A lysine on a loop of the target, a DUF4174 domain-containing protein from Sphingobacteriaceae, lay where both chains of an antibody Fv could reach it. All structures and binding effects described here were predicted, and none were measured.

Target: MNKLTLSILILIFSTLQSSAQQNNKREIWLFTPDADNASFITQKSALTDAAGLNERDLIVHEVVGVKANQTKFKKYKAAAKTFTFILIGKDGGEKLRSNQPISKEKLYRTVDDMPMRKSEMKRQKP

Starting Fv: VH: EVQLQESGPGLAKPSQTLSLTCSVTGSSITKGFWNWIRKFPGNKLEYMGYIFSNGDTYYNPSLKSQISITRDTSKNHYYLQLNSVTTEDTATYYCARTDYNPAGMDVWGTGTTVTVSS VL: DIVLTQSPASLPVSLGQRATISCRASKSDGPDFTGFVHWYQQKPGQPPKPLIYLASNLASGVPARFSGSGSGTDFTLNIHPVEEEDAATYYCQHYYGDDETFGGGTKLEIK

Modelled complex:
């Protein structure tokens, strides 16, 4: 009983913290018709560097299945039959879109070249 | 090598149900999207719909009351059924595969012509 | 929902020249989404075959004299130099979510 109650509190806190951070997060949106899509699998393997993602304020959204997610596919203009990668900056603007996997190196270079990110890096934490 | 081949009646009468088969070799229909397309006299193409690897279907809204796409995974066949046909359904019918990357119709059958007339 | 208008409907061209085929969508739902357009080539007595995927990517086995470009509502297919085997009807296909629509076709003829 205490383990379940503690788990619920941790999930609620994580959800609230994630919601508060979403206004200051760069968003990666991954769209795929199914979880077995080879590009989707490759893309997920390129996004396992939790430290690098967190340093760049990157969060990952996975949208799997067209019929269950028609509104999101339409909203983000993701084609139903293919993998789509989308990067959205902190200003809400789309910065990168690809129907092929994006390498970790290309992702980080793209983010690190953004003016806001350059300012973040110059302010270096003490 | 992936190959698709349509088969059908060649001739149908108005108000009947048109039934077509796509026989697939060289790939399993449990992967990818399996489409039906038709070409009318005058060379206009119409996308009709698909059945996806998980059995989900999509139908062109203009056809939604008439069309059904089904499959038999054990035979590696998928099917088109079009109810209540009219002479406007006279066309060459194609089956086609969409692979995930790139997401176009990369392999097509040779087509089967169906004439709807009384 | 989305209507594709191809122009021209018929395109006579001399060998070695450039052929340019236009495909316009009736609306655009955002900037720079090249994944909305495919191009197909269909020769008489054959099924359509893929030519260009995702506006600009050549399908396997397609010669480099074919190219595609465009974004938003305006897409083009270019053939340069035109060769005799390029006589065919060319179709654009636009898709958006799970909506799929073909253009009316452009018949390329060698003068």
């Amino acid at each position: 009983m205490n383990k379940l109650t503690l788990s619920i509190l941790i999930l609620i806190f994580s959800t609230l913290q994630s919601s508060a951070q979403q206004n200051n997060k760069r968003e990666i949106w991954l769209f795929t018709p199914d979880a077995d899509n080879a590009s989707f699998i490759t893309q997920k393997s390129a996004l396992t560097d939790a430290a690098g993602l967190n340093e760049r304020d990157l969060i990952v959204h996975e949208v799997v299945g067209v019929k269950a997610n028609q509104t999101k596919f339409k909203k983000y203009k993701a084609a139903a039959k293919t993998f789509t990668f989308i990067l959205i900056g902190k200003d809400g603007g789309e910065k990168l879109r690809s129907n092929q996997p994006i390498s970790k190196e290309k992702l980080y270079r793209t983010v690190d070249d953004m003016p806001m990110r350059k300012s973040e890096m110059k302010r270096q934490k003490p | 090598e992936v190959q698709l081949q349509e088969s059908g009646p060649g001739l149908a009468k108005p108000s009947q149900t048109l039934s077509l088969t796509c026989s697939v070799t060289g790939s399993s229909i449990t992967k990818g999207f399996w489409n039906w397309i038709r070409k009318f006299p005058g060379n206009k193409l119409e996308y009709m719909g698909y059945i996806f690897s998980n059995g989900d279907t999509y139908y062109n809204p203009s056809l939604k009351s008439q069309i059904s796409i089904t499959r038999d995974t054990s035979k590696n066949h998928y099917y088109l059924q079009l109810n209540s046909v009219t002479t406007e359904d006279t066309a060459t019918y194609y089956c086609a595969r969409t692979d995930y990357n790139p997401a176009g119709m990369d392999v097509w059958g040779t087509g089967t012509t169906v004439t709807v007339s009384s | 929902d989305i209507v594709l208008t191809q122009s021209p409907a018929s395109l006579p061209v001399s060998l070695g020249q450039r052929a340019t085929i236009s495909c316009r969508a009736s609306k655009s739902d955002g900037p720079d989404f090249t994944g909305f357009v495919h191009w197909y080539q269909q020769k008489p007595g054959q099924p359509p075959k893929p030519l260009i995927y995702l506006a600009s990517n050549l399908a396997s086995g397609v010669p480099a004299r074919f190219s595609g470009s465009g974004s938003g509502t305006d897409f083009t297919l270019n053939i340069h130099p035109v060769e005799e085997e390029d006589a065919a009807t060319y179709y654009c296909q636009h898709y958006y979510g799970d909506d799929e629509t073909f253009g009316g076709g452009t018949k390329l003829e060698i003068k």

That lysine was Lys81, with residues numbered sequentially along each chain. It packed against heavy-chain Phe33, Tyr50 and Thr98, hydrogen-bonded to heavy-chain Asn35 and Tyr47, and formed a salt bridge with light-chain Glu100. Each design was compared with the best one so far, called the template.

The first design combined heavy-chain Phe33 to Glu, heavy-chain Tyr100 to Ser and light-chain Gly30 to Arg. On the target, the phenylalanine had packed against Pro33 and Lys81, the tyrosine had contacted Pro33, Asp34, Asn37 and Thr82, and the glycine had grazed Lys77. Together these mutations were predicted to impair binding severely, and they were discarded. No reliable complex emerged, and no single mutation could be blamed.

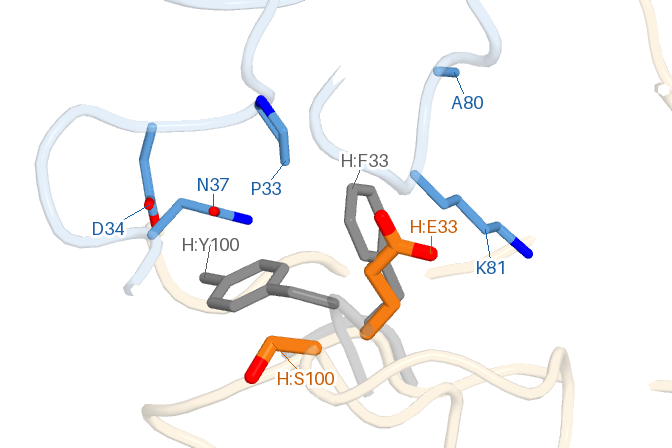
Heavy-chain Tyr100 to Ser and Phe33 to Glu, overlaid on the template's pose, with old side chains gray, new ones orange, and target Pro33, Asp34, Asn37 and Lys81 blue. Throughout, dashed lines are the polar contacts of just the one model drawn; the text goes by what most predictions agree on, which may be fewer bonds.

Next came heavy-chain Tyr100 to Gln alone. This CDR-H3 ring had rested against target Pro33, Asp34 and Asn37. The variant's predicted affinity increased, and it became the template. Glutamine preserved the packing against target Pro33, a hydrogen bond to Asp34 and a backbone bond to Thr82, and added a hydrogen bond to Asn37. A slimmer, flexible side chain may have suited this polar patch better than a ring.

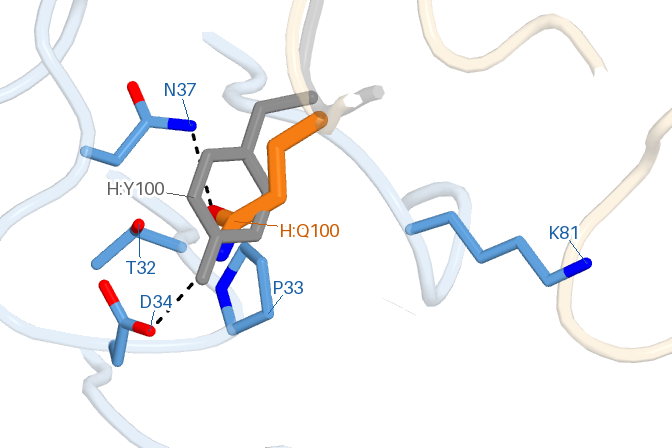
Heavy-chain Tyr100 to Gln beside target Pro33, Asp34 and Asn37.

Heavy-chain Phe33 to Tyr added a hydroxyl to the CDR-H1 ring that lay against target Pro33 and Lys81. Following this mutation, the modelled complex showed greatly impaired binding, so phenylalanine stayed. The Fv could not be placed with confidence, which suggested that the site had little tolerance for a change in shape or polarity.

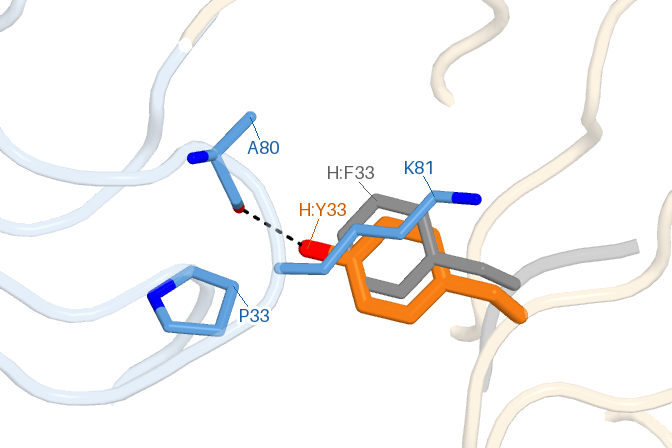
Heavy-chain Phe33 to Tyr beside target Pro33, Ala80 and Lys81.

Light-chain Asp98 to Leu replaced a CDR-L3 residue that had only brushed target Val66, Lys74 and Ala80. The mutation was predicted to improve binding and was carried forward. Leucine packed against Gln70, Phe73 and Lys74 in a helical part of the target, and against nearby Ala80. An aromatic ring, a methyl group and the carbon stem of a lysine likely offered a better surface for a hydrophobic side chain than for a carboxylate.

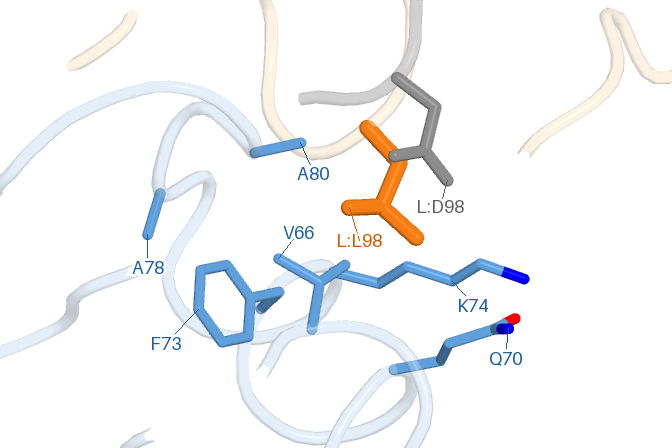
Light-chain Asp98 to Leu beside target Gln70, Phe73, Lys74 and Ala80.

Heavy-chain Tyr58 to Glu altered a CDR-H2 position with no lasting hold on the target. The variant's computed affinity was roughly maintained, and the template stood. Glutamate hydrogen-bonded to target Gln70, and heavy-chain Thr57 gained a backbone hydrogen bond to target Lys67. These bonds may have done little more than replace bonds to water.

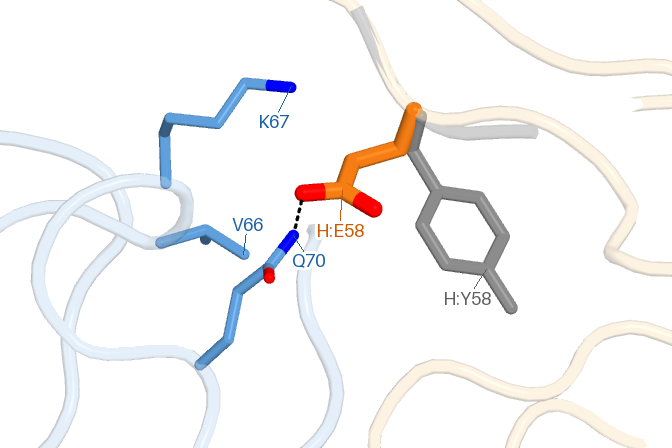
Heavy-chain Tyr58 to Glu beside target Val66, Lys67 and Gln70.

Heavy-chain Asn35 to Asp put a charge on a CDR-H1 residue that had hydrogen-bonded to target Lys81. Following this mutation, predicted binding was essentially unchanged, and asparagine was retained. The hydrogen bond became a salt bridge, but the cost of stripping water from the carboxylate may have offset the attraction, especially as light-chain Glu100 already paired with that lysine.

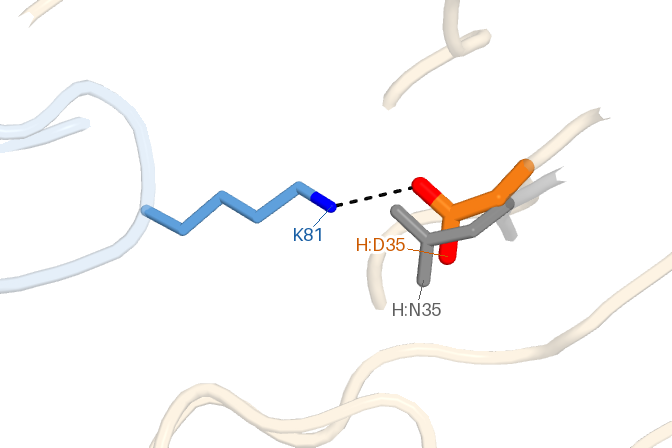
Heavy-chain Asn35 to Asp beside target Lys81.

Light-chain Phe36 to Tyr added a hydroxyl to a CDR-L1 ring that had packed against target Ala79 and Asn99. This was predicted to improve binding, and the design became the template. Tyrosine packed against target Ala79 and the strand residue Arg97, which light-chain Tyr96 now also touched, while light-chain Gly35 gained a backbone hydrogen bond to target Asn99. Heavy-chain Gln100 and Ala103 and light-chain Leu98 lost their packing against target Pro33, Thr82 and Gln70, respectively. The gain may therefore have come from a resettling of the interface, since no bond to the hydroxyl appeared.

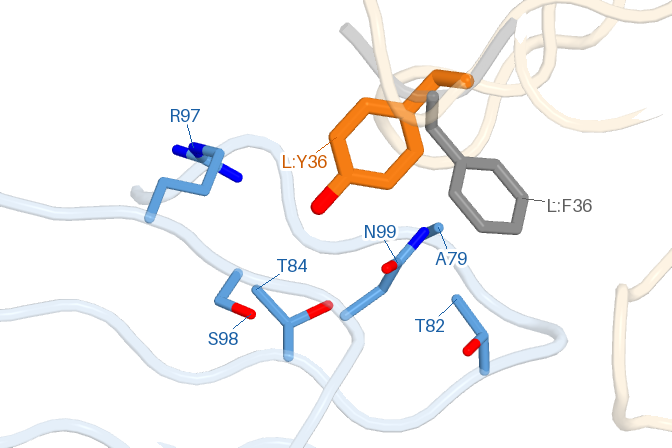
Light-chain Phe36 to Tyr beside target Ala79, Arg97 and Asn99.

Another design joined heavy-chain Phe33 to Leu with light-chain Tyr36 to Thr and Gly97 to Trp. On the target, the phenylalanine had touched Pro33 and Lys81, the tyrosine had touched Ala79 and Arg97, and the glycine had bonded backbone to backbone with Lys77. The variant's predicted affinity decreased sharply, and none of the mutations was kept. There was no dependable pose to inspect. Losing either ring or crowding the glycine's position could have been responsible.

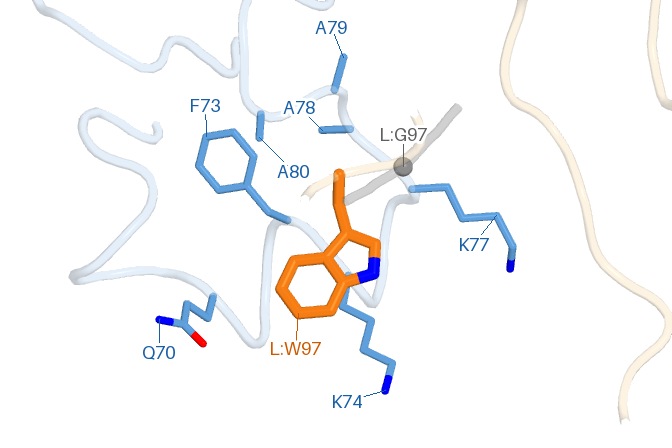
Light-chain Gly97 to Trp beside target Phe73, Lys74, Lys77 and Ala80.

Light-chain Leu98 to Asp restored the starting residue where leucine had packed against target Phe73, Lys74 and Ala80. Following this mutation, the modelled complex showed impaired binding, so leucine remained. Aspartate formed a salt bridge with target Lys74, and heavy-chain Gln100 and Asn101 regained contacts, although heavy-chain Tyr50 and light-chain Tyr96 lost some packing. Covering this nonpolar patch seemed to be worth more than pairing with its lysine.

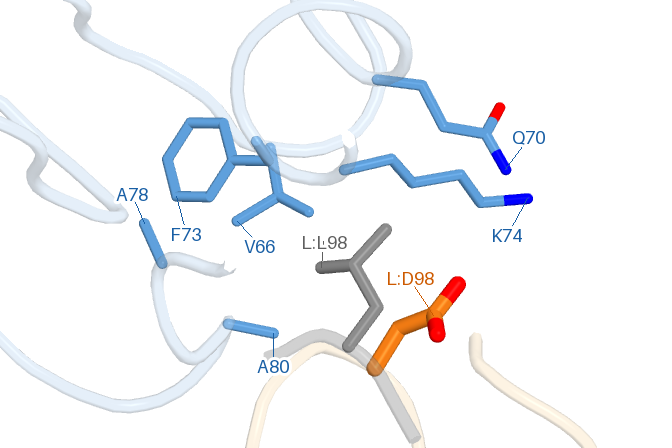
Light-chain Leu98 to Asp beside target Phe73, Lys74 and Ala80.

Heavy-chain Gln100 to Lys replaced a side chain that now hydrogen-bonded to target Asn37. It made little difference to computed binding, and glutamine stayed. Lysine found no stable partner, which suggested that the earlier gain here owed more to removing tyrosine than to glutamine's own bonds.

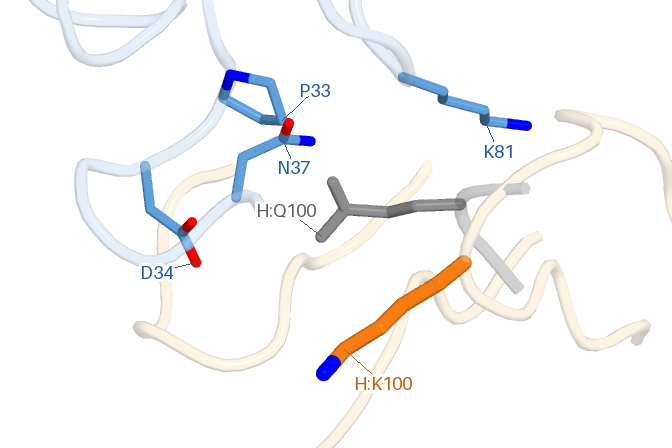
Heavy-chain Gln100 to Lys beside target Pro33, Asp34 and Asn37.

Heavy-chain Phe33 to Asp exchanged the ring lying against target Pro33 and Lys81 for a short acid. The variant's computed affinity decreased steeply, and the template was unchanged. No trustworthy binding arrangement was found. A negative charge near the lysine apparently could not replace the fit of the phenyl ring.

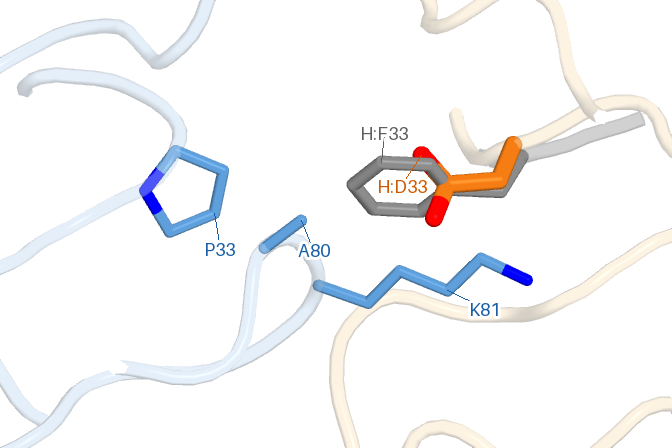
Heavy-chain Phe33 to Asp beside target Pro33, Ala80 and Lys81.

Heavy-chain Tyr58 to Glu was then combined with light-chain Pro31 to Asp and Tyr95 to Asp. The heavy-chain tyrosine had grazed target Gln70, the proline had made no persistent contact, and the light-chain tyrosine had packed against target Ala79. Following these mutations, the complex was predicted to show improved binding, and all three entered the template. Heavy-chain Glu58 packed against target Val66 and hydrogen-bonded to target Gln70. Light-chain Asp31 formed a salt bridge with target Lys77, whereas light-chain Asp95 scarcely reached target Ala79. Light-chain Gly97 also gained a backbone bond to target Ala80, while some packing was lost elsewhere. Added negative charge plausibly suited this lysine-rich face, but no one mutation could be credited.

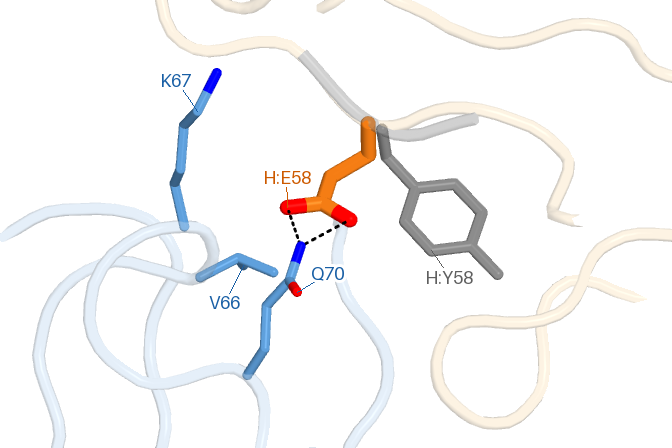
Heavy-chain Tyr58 to Glu beside target Val66, Lys67 and Gln70.

Heavy-chain Gly32 to Asn added a side chain at a CDR-H1 position that had no regular contact with the target. It left predicted binding about the same and was not adopted. Asparagine did not engage the target either, presumably because it lay too far away.

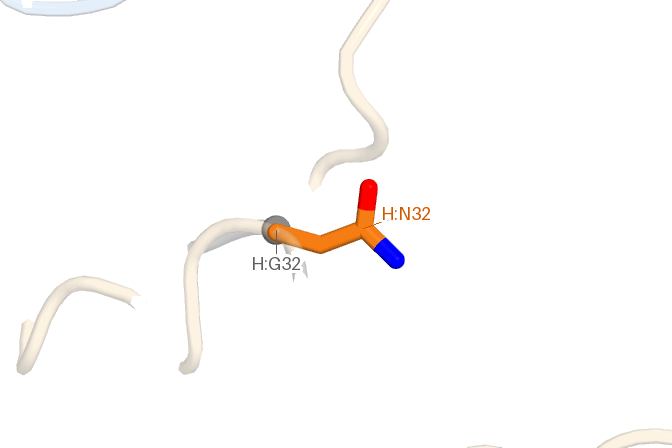
Heavy-chain Gly32 to Asn, with no target residue near enough to be drawn.

Heavy-chain Asn35 to Asp was tried on the current template, where asparagine still hydrogen-bonded to target Lys81. The variant's expected affinity was approximately maintained, and the template stood. A salt bridge formed once more, again seeming to offer no net advantage over the neutral hydrogen bond.

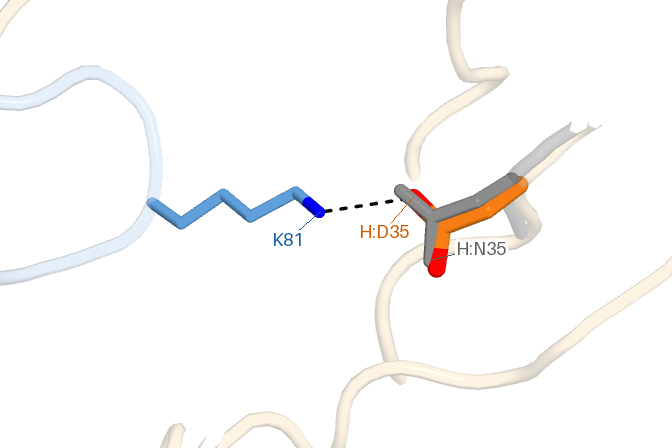
Heavy-chain Asn35 to Asp beside target Lys81.

Heavy-chain Asp56 to Lys reversed the charge of a CDR-H2 residue that had rested against target Lys67. Following this mutation, modelled binding was severely impaired, and aspartate was kept. No credible complex was obtained, but repulsion between the two lysines was a reasonable explanation.

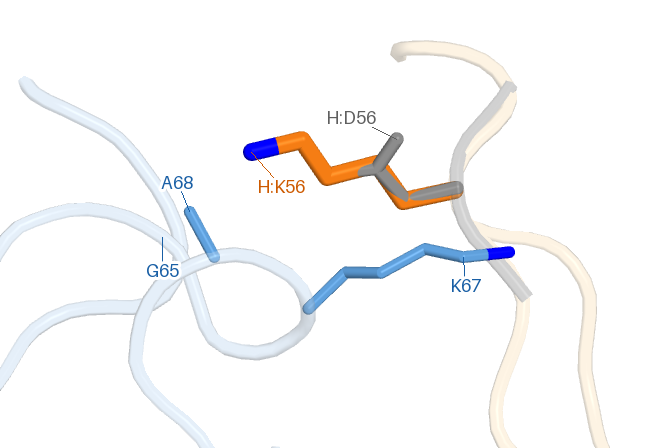
Heavy-chain Asp56 to Lys, overlaid on the template's pose, beside target Gly65, Lys67 and Ala68.

The best design carried heavy-chain Tyr58 to Glu and Tyr100 to Gln, with light-chain Pro31 to Asp, Phe36 to Tyr, Tyr95 to Asp and Asp98 to Leu. It was predicted to bind far better than the starting Fv, through a confidently modelled interface.

Final Fv: VH: EVQLQESGPGLAKPSQTLSLTCSVTGSSITKGFWNWIRKFPGNKLEYMGYIFSNGDTEYNPSLKSQISITRDTSKNHYYLQLNSVTTEDTATYYCARTDQNPAGMDVWGTGTTVTVSS VL: DIVLTQSPASLPVSLGQRATISCRASKSDGDDFTGYVHWYQQKPGQPPKPLIYLASNLASGVPARFSGSGSGTDFTLNIHPVEEEDAATYYCQHDYGLDETFGGGTKLEIK

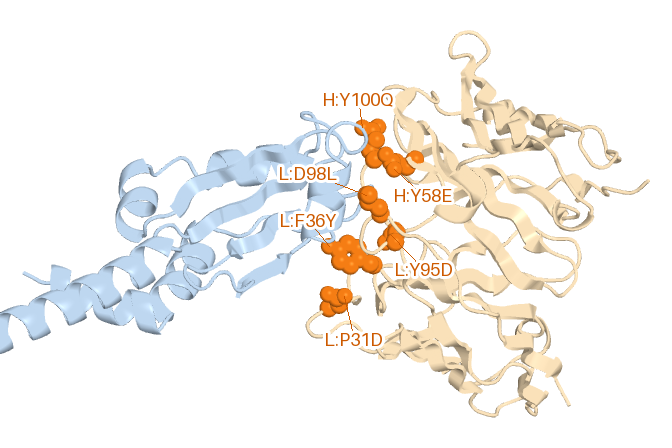
The whole final complex, with the target pale blue, the binder pale orange and side chains that differ from the start as orange spheres.

Overall, the predictions favored a binder that enclosed target Lys81 with aromatic rings at heavy-chain 33 and 50, hydrogen-bonding groups at heavy-chain 35, 47 and 98, and an acid at light-chain 100. Around that core, they preferred a hydrophobic leucine at light-chain 98 against target Phe73, Lys74 and Ala80, and tyrosine at light-chain 36 over target Ala79. Light-chain Gly97 supplied a backbone bond. Acids at heavy-chain 56 and 58 and light-chain 31 faced target Lys67, Gln70 and Lys77, although the latter two acids were favored only as part of a combined change. Heavy-chain 100 accepted glutamine or lysine and made no steady contact in the final complex. The predictions argued against replacing heavy-chain Phe33, even with tyrosine, against setting a positive charge beside target Lys67, and against trading the leucine's packing for a salt bridge.